Q: The target is a DUF2147 domain-containing protein from Devosia, possibly a single domain of it: MRDSRYDVTLCGDGTQLCAELVWLGNGADNAENLPYLNTLLIDHAQQTRPNQWKGDLHIYGQTAAGTITQVSADQITLKGCVAFVICKSYQMYRYVE

The starting binder is a nanobody: EVQLAESGGGLVEPGGSLRLSCAASGRISGLYAMGWGRQAPGKQRELVATIISGGRTIYVDSVKGRFTISRDNAKNTVYLQMNSLKPEDTAVYYCNAIRDGFLNFLKLSWGQGTQVTVSS

Co-folded model of the target and the binder:
């Protein structure tokens, strides 16, 4: 069941990565999340390897340290860290209608 | 929103002990971790101790062996037992809670803080 969709693109000089929250559904379209709809959650993350970017993740009024890794053409892993060293990884898949 | 209520701060002599408590209430479903940070005047807030939902604990090196974090899951309360206190432990201690937000991103909340002063 999908709750959100993100538009993940190369931006800036063509090597940086941006991610925009573009859709909320299945209960995720709620007061906690709606303020972030159509905003950049990741804004110009810097490329550190051919398949990896690092930058800030902006959601819930906070800035978390983010690492984005493209593991295949259809899958990325986002690792987000809050409270300095408390981290969780998220798997994100290419959306197909 | 998560509400955090800290207590137990105070003035103590070097070598003494304090026990901090923090009760979480409100939006507490999906709690991932609870813990403590501290901020001395003119310094940035730093990690002290965290206990993760599975029971794993993390401490900053300067408090290892002296501080112990624990949790009462029935009460959604965490405790920080602080032993062998030193003047450099003087700070405002802030409870924090980390929960999964609805989109599964971690959401961090901080309490109001409780003052701990270690001086002779």
């Amino acid at each position: 069941m999908r709750d959100s969709r993100y538009d993940v693109t190369l931006c800036g000089d063509g090597t940086q990565l941006c991610a925009e929250l573009v859709w909320l559904g299945n209960g995720a379209d709620n007061a906690e999340n709606l303020p972030y709809l159509n905003t950049l959650l990741i804004d110009h993350a810097q490329q550190t390897r051919p398949n990896q970017w690092k930058g800030d993740l902006h959601i819930y009024g906070q800035t978390a340290a983010g690492t984005i890794t493209q593991v295949s053409a259809d899958q990325i892993t986002l690792k987000g860290c809050v409270a300095f060293v408390i981290c969780k990884s998220y798997q994100m898949y290419r959306y197909v209608e | 929103e998560v509400q955090l209520a800290e207590s137990g701060g105070g003035l103590v002599e070097p070598g003494g002990s304090l026990r901090l408590s923090c009760a979480a209430s409100g939006r507490i479903s999906g709690l991932y971790a609870m813990g403590w940070g501290r901020q001395a005047p003119g310094k940035q807030r730093e990690l002290v101790a965290t206990i993760i939902s599975g029971g794993r604990t993390i401490y900053v090196d300067s408090v290892k062996g002296r501080f112990t974090i624990s949790r009462d899951n029935a009460k959604n309360t965490v405790y920080l037992q602080m032993n062998s206190l030193k003047p450099e432990d003087t700070a405002v201690y802030y409870c924090n809670a980390i929960r999964d937000g609805f989109l599964n991103f971690l959401k961090l909340s901080w309490g109001q803080g409780t003052q701990v002063t270690v001086s002779s």

What is the site like?

A: Target strands supply hydrophobic residues such as L57, I59, V82 and I86, alongside Q62, K88 and Y90, while loops supply E32, N33 and Y60. The nanobody binds mainly through its CDR3 loop. Numbering is sequential along each chain, and mutations are always in the binder. All structures and binding effects here are computed, not measured.

Q: Estimate whether F102A with L108I improves, impairs or maintains binding.

A: It is predicted to maintain it, so neither is kept. Both lie in CDR3. A102 gives up the ring's contact with target G27 and A28 but adds a backbone hydrogen bond to E32, while I108 reaches target A83. The ring seems dispensable.

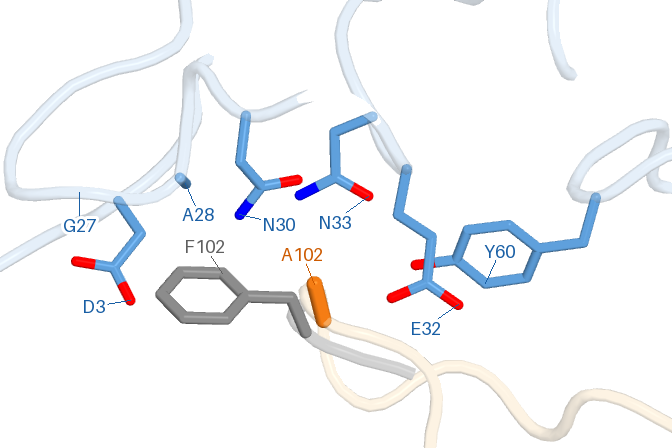
F102A near target G27, A28 and E32, with the old side chain gray, the new one orange and target residues blue. In every panel, a dashed line is a polar contact in that particular model; the text counts only contacts that most of the models share.

Q: What would you expect I98F with F105L to do to binding strength?

A: Probably nothing, by prediction, and neither is kept. In CDR3, F98 still lies against target V82 and I86. L105 holds target L57 and I59 but loses Y6, L78 and Y90. New contacts elsewhere may compensate.

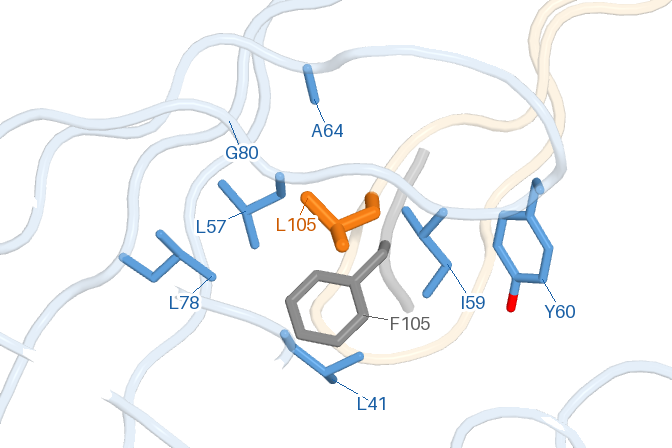
F105L near target L57, I59 and L78.

Q: Is binding gained or reduced with I98N and F105Y?

A: Reduced in the model, so both are dropped. Polar N98 hardly reaches target V82 and I86. The pose shifts, and Y105 leaves its hydrophobic pocket to hydrogen-bond with the target backbone at G80 and I86 to K88. Binder R99 also loses its salt bridge to target E32.

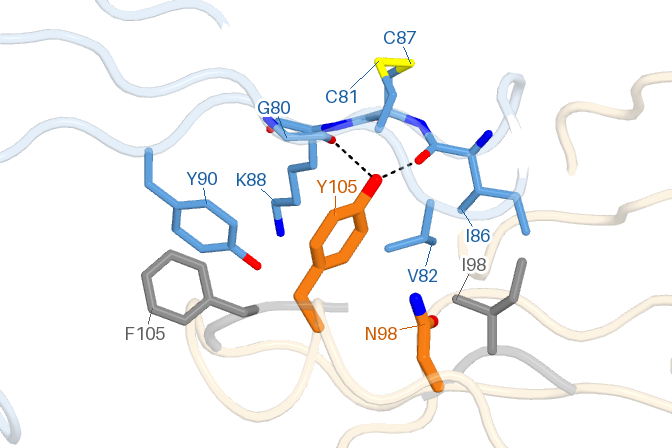
F105Y and I98N near target G80, V82, I86 and K88.

Q: Does G101P with F105Y improve, impair or maintain binding?

A: It is predicted to impair it, and both are dropped. P101 in CDR3 rests against target Y60, but binder residues 102 and 103 lose their backbone hydrogen bonds to it. Y105 loses target Y6, L78 and Y90. Either proline's rigidity or the added hydroxyl could be responsible.

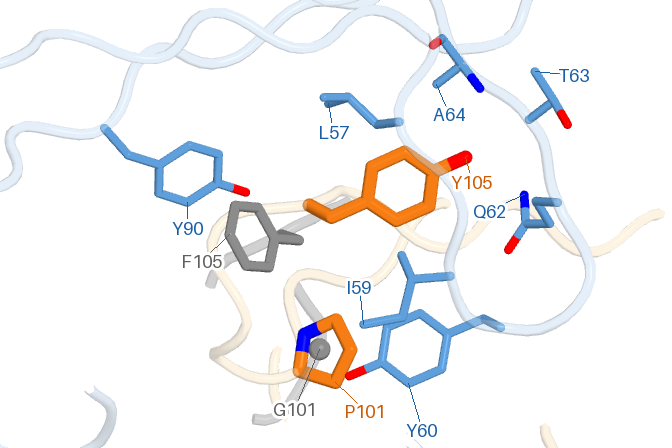
F105Y and G101P near target L57, I59 and Y60.

Q: What would you expect from F102S?

A: Stronger predicted binding, making this the best design so far. The ring lay against target G27 and A28; serine instead hydrogen-bonds to N30, E32 and N33, and its backbone binds E32 as well as Y60. This polar loop appears to reward a small hydroxyl, which alanine lacked.

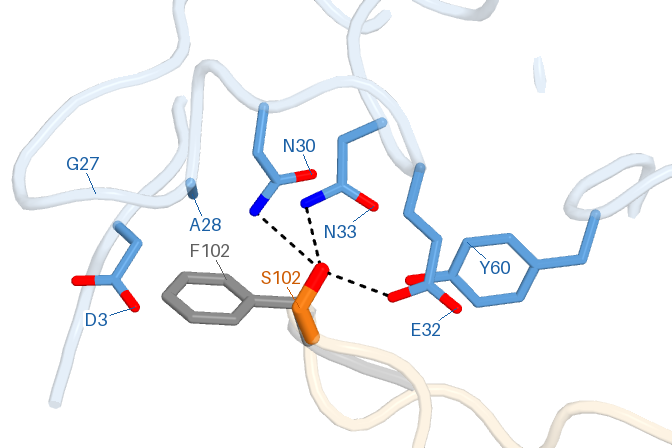
F102S near target N30, E32 and N33.

Q: Is binding gained or reduced with I98D and F105H?

A: Sharply reduced in the model, so neither stays. No reliable pose emerges. Both mutations put polar groups where hydrophobic side chains met the target, including a charge beside V82 and I86, which is plausibly costly.

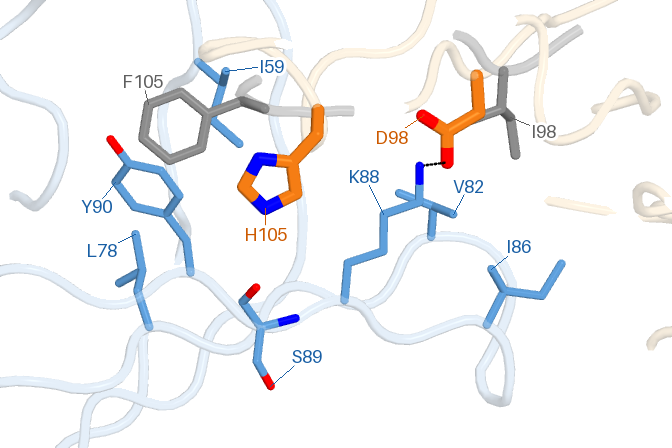
F105H and I98D near target I59, V82, I86 and Y90.

Q: Estimate the effect of I98V with D100E.

A: A predicted improvement, and both join S102 in the best design so far. V98 keeps target V82 and I86, and the longer E100 in CDR3 keeps the salt bridge to target K88. Binder A33 and L47 gain contact with target I86 and F84. The fit may be subtly better, but neither mutation can be credited alone.

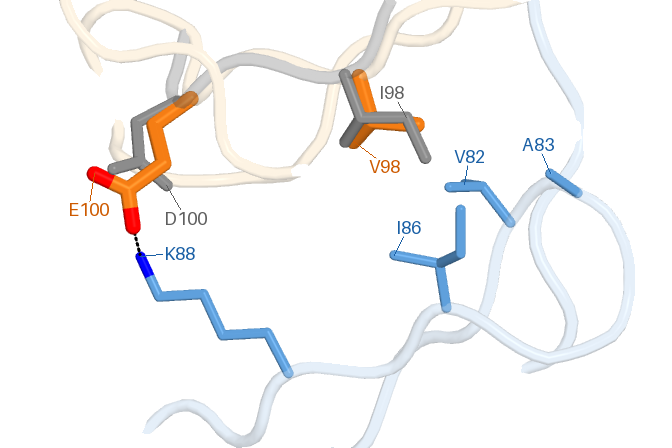
I98V and D100E near target V82, I86 and K88.

Q: What would S102G with F105L do to binding strength?

A: Weaken it, the prediction says, so both are dropped. Glycine bonds to the target loop only through its backbone, losing N30. L105 loses target Y6, L78 and M92. Since F105L was tolerated alongside I98F, the missing serine hydroxyl may matter here.

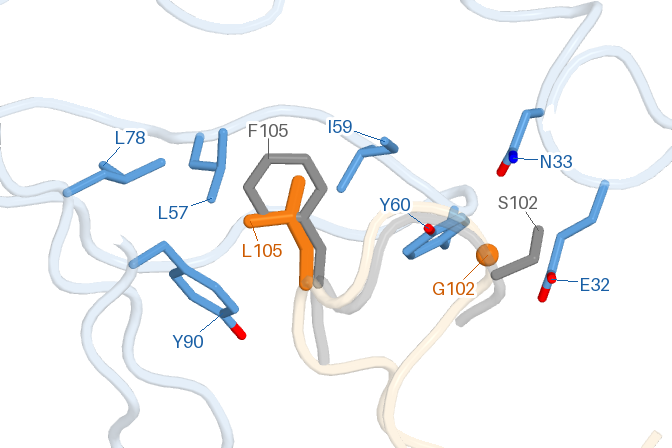
F105L and S102G near target E32, N33, L57 and I59.

Q: Is binding gained or reduced with L103G?

A: Reduced in the model, so leucine stays. This CDR3 side chain nestles against target L24 and N33. Glycine keeps only the backbone bond to target Y60, and neighbouring S102 loses its own. Leucine probably both fills space and steadies the loop.

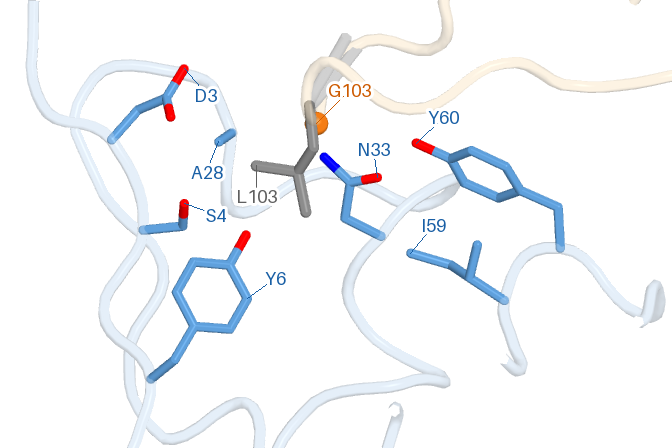
L103G near target A28, N33 and Y60.

Q: Does Y32I with R99K improve, impair or maintain binding?

A: It is predicted to impair it, and neither is kept. Y32 in CDR1 lies against target I86 and K88 and hydrogen-bonds to the C87 backbone; isoleucine only grazes I86. K99 in CDR3 retains arginine's charge but not its salt bridge to target E32, and binder R27 loses that bridge too.

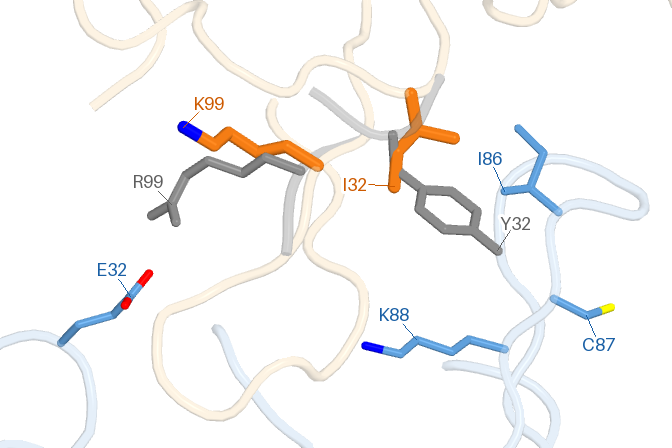
Y32I and R99K near target E32, I86, C87 and K88.

Q: What would you expect from N104G with L108S?

A: Stronger predicted binding, and both enter the best design so far. In CDR3, G104 keeps a backbone bond to target K88 but loses the one to Y90. S108 keeps target Q62 and V82 while releasing A83. Framework residues W110 and R45 now reach target A83 and F84, so smaller side chains may let the framework settle closer.

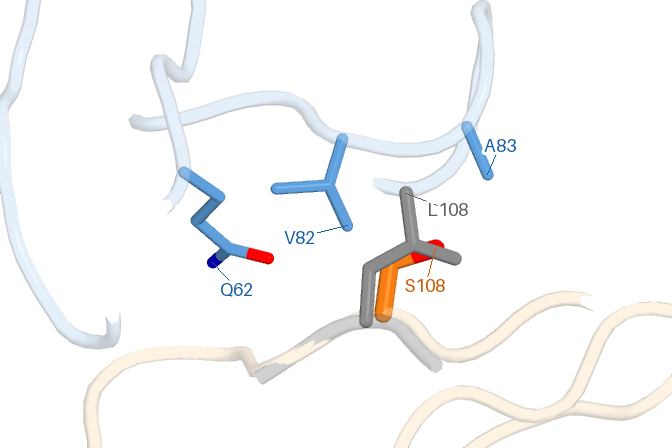
L108S near target Q62, V82 and A83.

Q: Is binding gained or reduced with V98Y and L103N?

A: Greatly reduced in the model, so both are dropped. Y98 still meets target V82 and I86, but N103 abandons L24 and N33 for Y60. Binder A33 and R45 also lose their contacts with target I86 and F84. The loss of leucine fits the L103G result, though tyrosine's bulk may contribute.

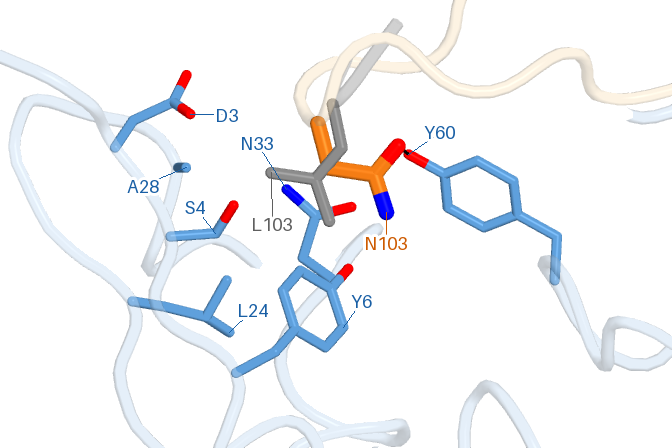
L103N near target L24, N33 and Y60.

Q: Estimate the effect of G30E with I52Y.

A: Predicted binding is maintained, and neither is kept. Position 30 in CDR1 has no lasting target contact before or after. Y52 in CDR2 just brushes target V85 and I86, while binder R27 loses its salt bridge to target E32.

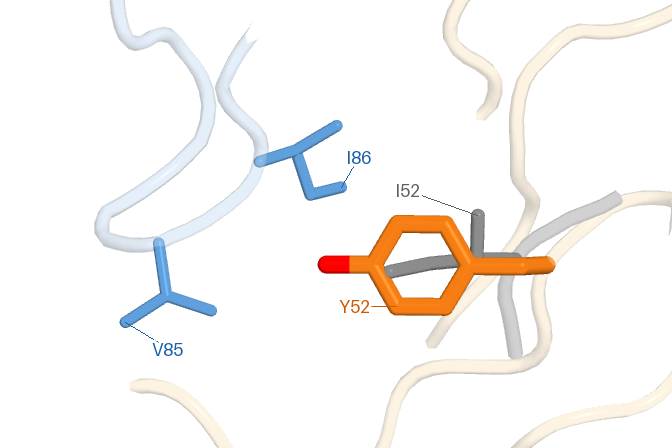
I52Y near target V85 and I86.

Q: What would I52Y with I58K do to binding strength?

A: Strengthen it, by prediction, so both join the best design so far. Y52 again brushes target V85 and I86. K58, also in CDR2, gives up isoleucine's contact with V85, and framework L47 trades target F84 for I86. These contacts don't explain the gain, and I52Y brought none when paired with G30E.

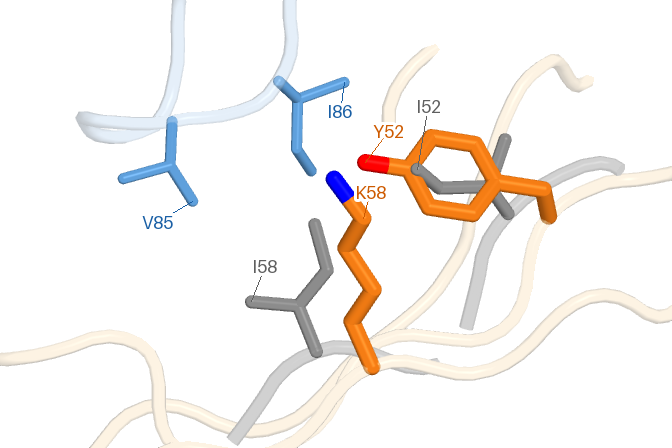
I52Y and I58K near target V85 and I86.

Q: Is binding gained or reduced with G101R and L106E?

A: Sharply reduced in the model, with no dependable pose, so neither stays. L106 in CDR3 sat among target V82, I86, C87 and K88, where burying a charge is probably expensive. Arginine may also crowd the space by target E32 and Y60 that glycine left open.

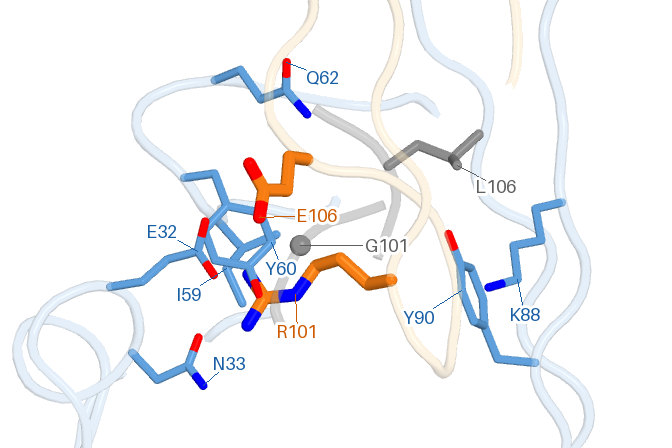
L106E and G101R, laid onto the earlier design's pose, near target E32, Y60, Q62 and K88.

Q: Does V98L with L103A improve, impair or maintain binding?

A: It is predicted to impair it severely, and both are dropped. The pose is too uncertain to show contacts. Alanine is probably too short to replace leucine against target L24, consistent with the other changes at 103, though L98 may share the blame.

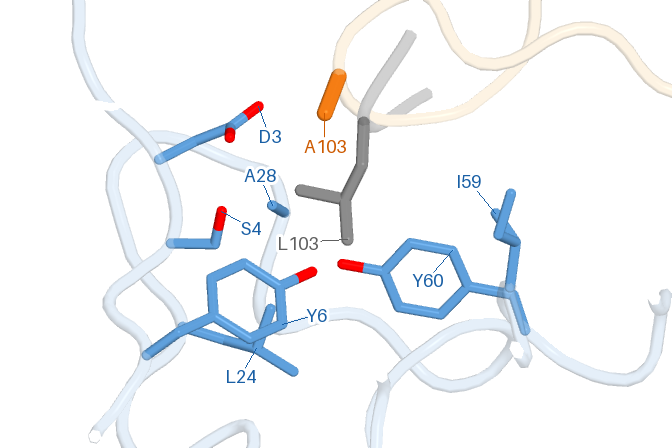
L103A near target L24, A28 and Y60.

Q: What would you expect from G101N with S102K?

A: Weaker predicted binding, so neither is kept. N101 hydrogen-bonds to target Y60, and K102 reaches target D3 for a salt bridge and the N26 backbone for a hydrogen bond. However, serine's bonds to N30, E32 and N33 vanish, as does binder L103's backbone bond to Y60. The new bonds apparently don't repay those losses.

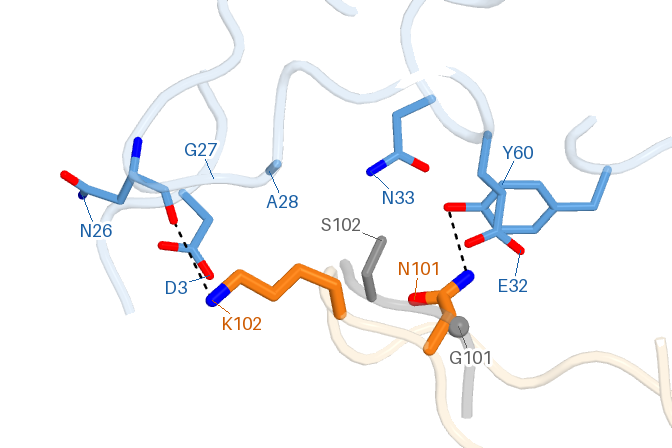
S102K and G101N near target D3, N26, E32 and Y60.

Q: Is binding gained or reduced with T50V?

A: Neither; predicted binding is about unchanged, so threonine stays. Both similarly shaped side chains touch target I86 from CDR2, suggesting that the hydroxyl matters little.

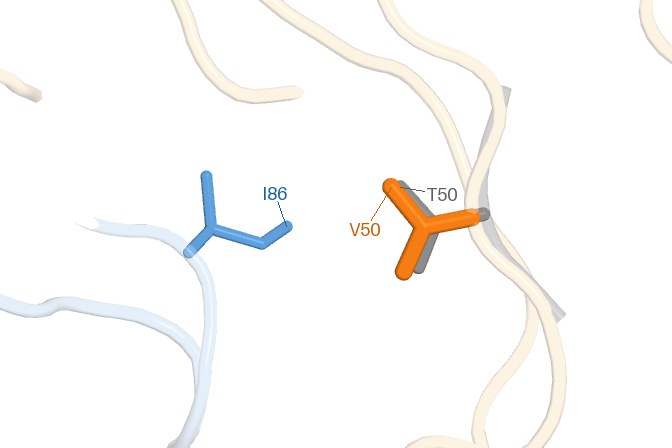
T50V near target I86.

Q: Which design is best overall?

A: The one carrying I52Y, I58K, I98V, D100E, S102 in place of F102, N104G and L108S. It is predicted to bind far better than the start, with a confidently modelled interface.

Its sequence is: EVQLAESGGGLVEPGGSLRLSCAASGRISGLYAMGWGRQAPGKQRELVATIYSGGRTKYVDSVKGRFTISRDNAKNTVYLQMNSLKPEDTAVYYCNAVREGSLGFLKSSWGQGTQVTVSS

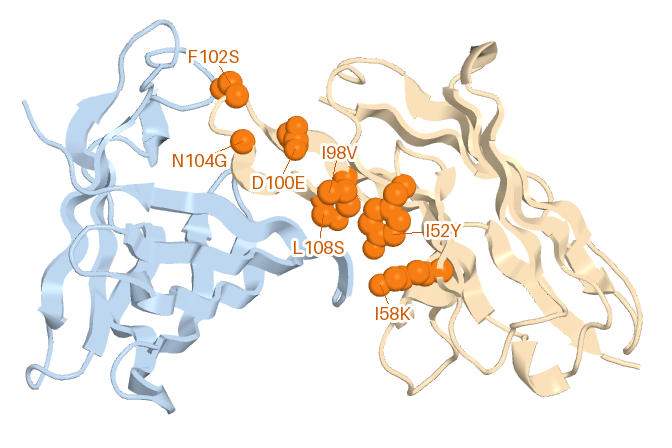
The final complex, with the target pale blue, the binder pale orange and side chains that differ from the start as orange spheres.

Q: What does this target want from a binder?

A: The predictions favor a CDR3 with hydrophobic anchors: L103 against target L24, F105 among Y6, L57, I59 and Y90, and L106 with a compact V98 against V82 and I86. Among these, only L103's contribution is isolated by a single mutation.

Around the anchors, they favor serine at 102 for the target's N30, E32 and N33, arginine at 99 for E32, an acid at 100 for K88, and tyrosine at 32 for I86 to K88. Small residues suit 101, 104 and 108, and backbone hydrogen bonds to target Y60, Q62 and Y90 are worth preserving. Y52 with K58 is favored as a pair, for unclear reasons.

The predictions argue against shrinking L103, putting polar or charged groups at the hydrophobic anchors, enlarging G101, or trading serine's close hydrogen bonds for a more distant salt bridge.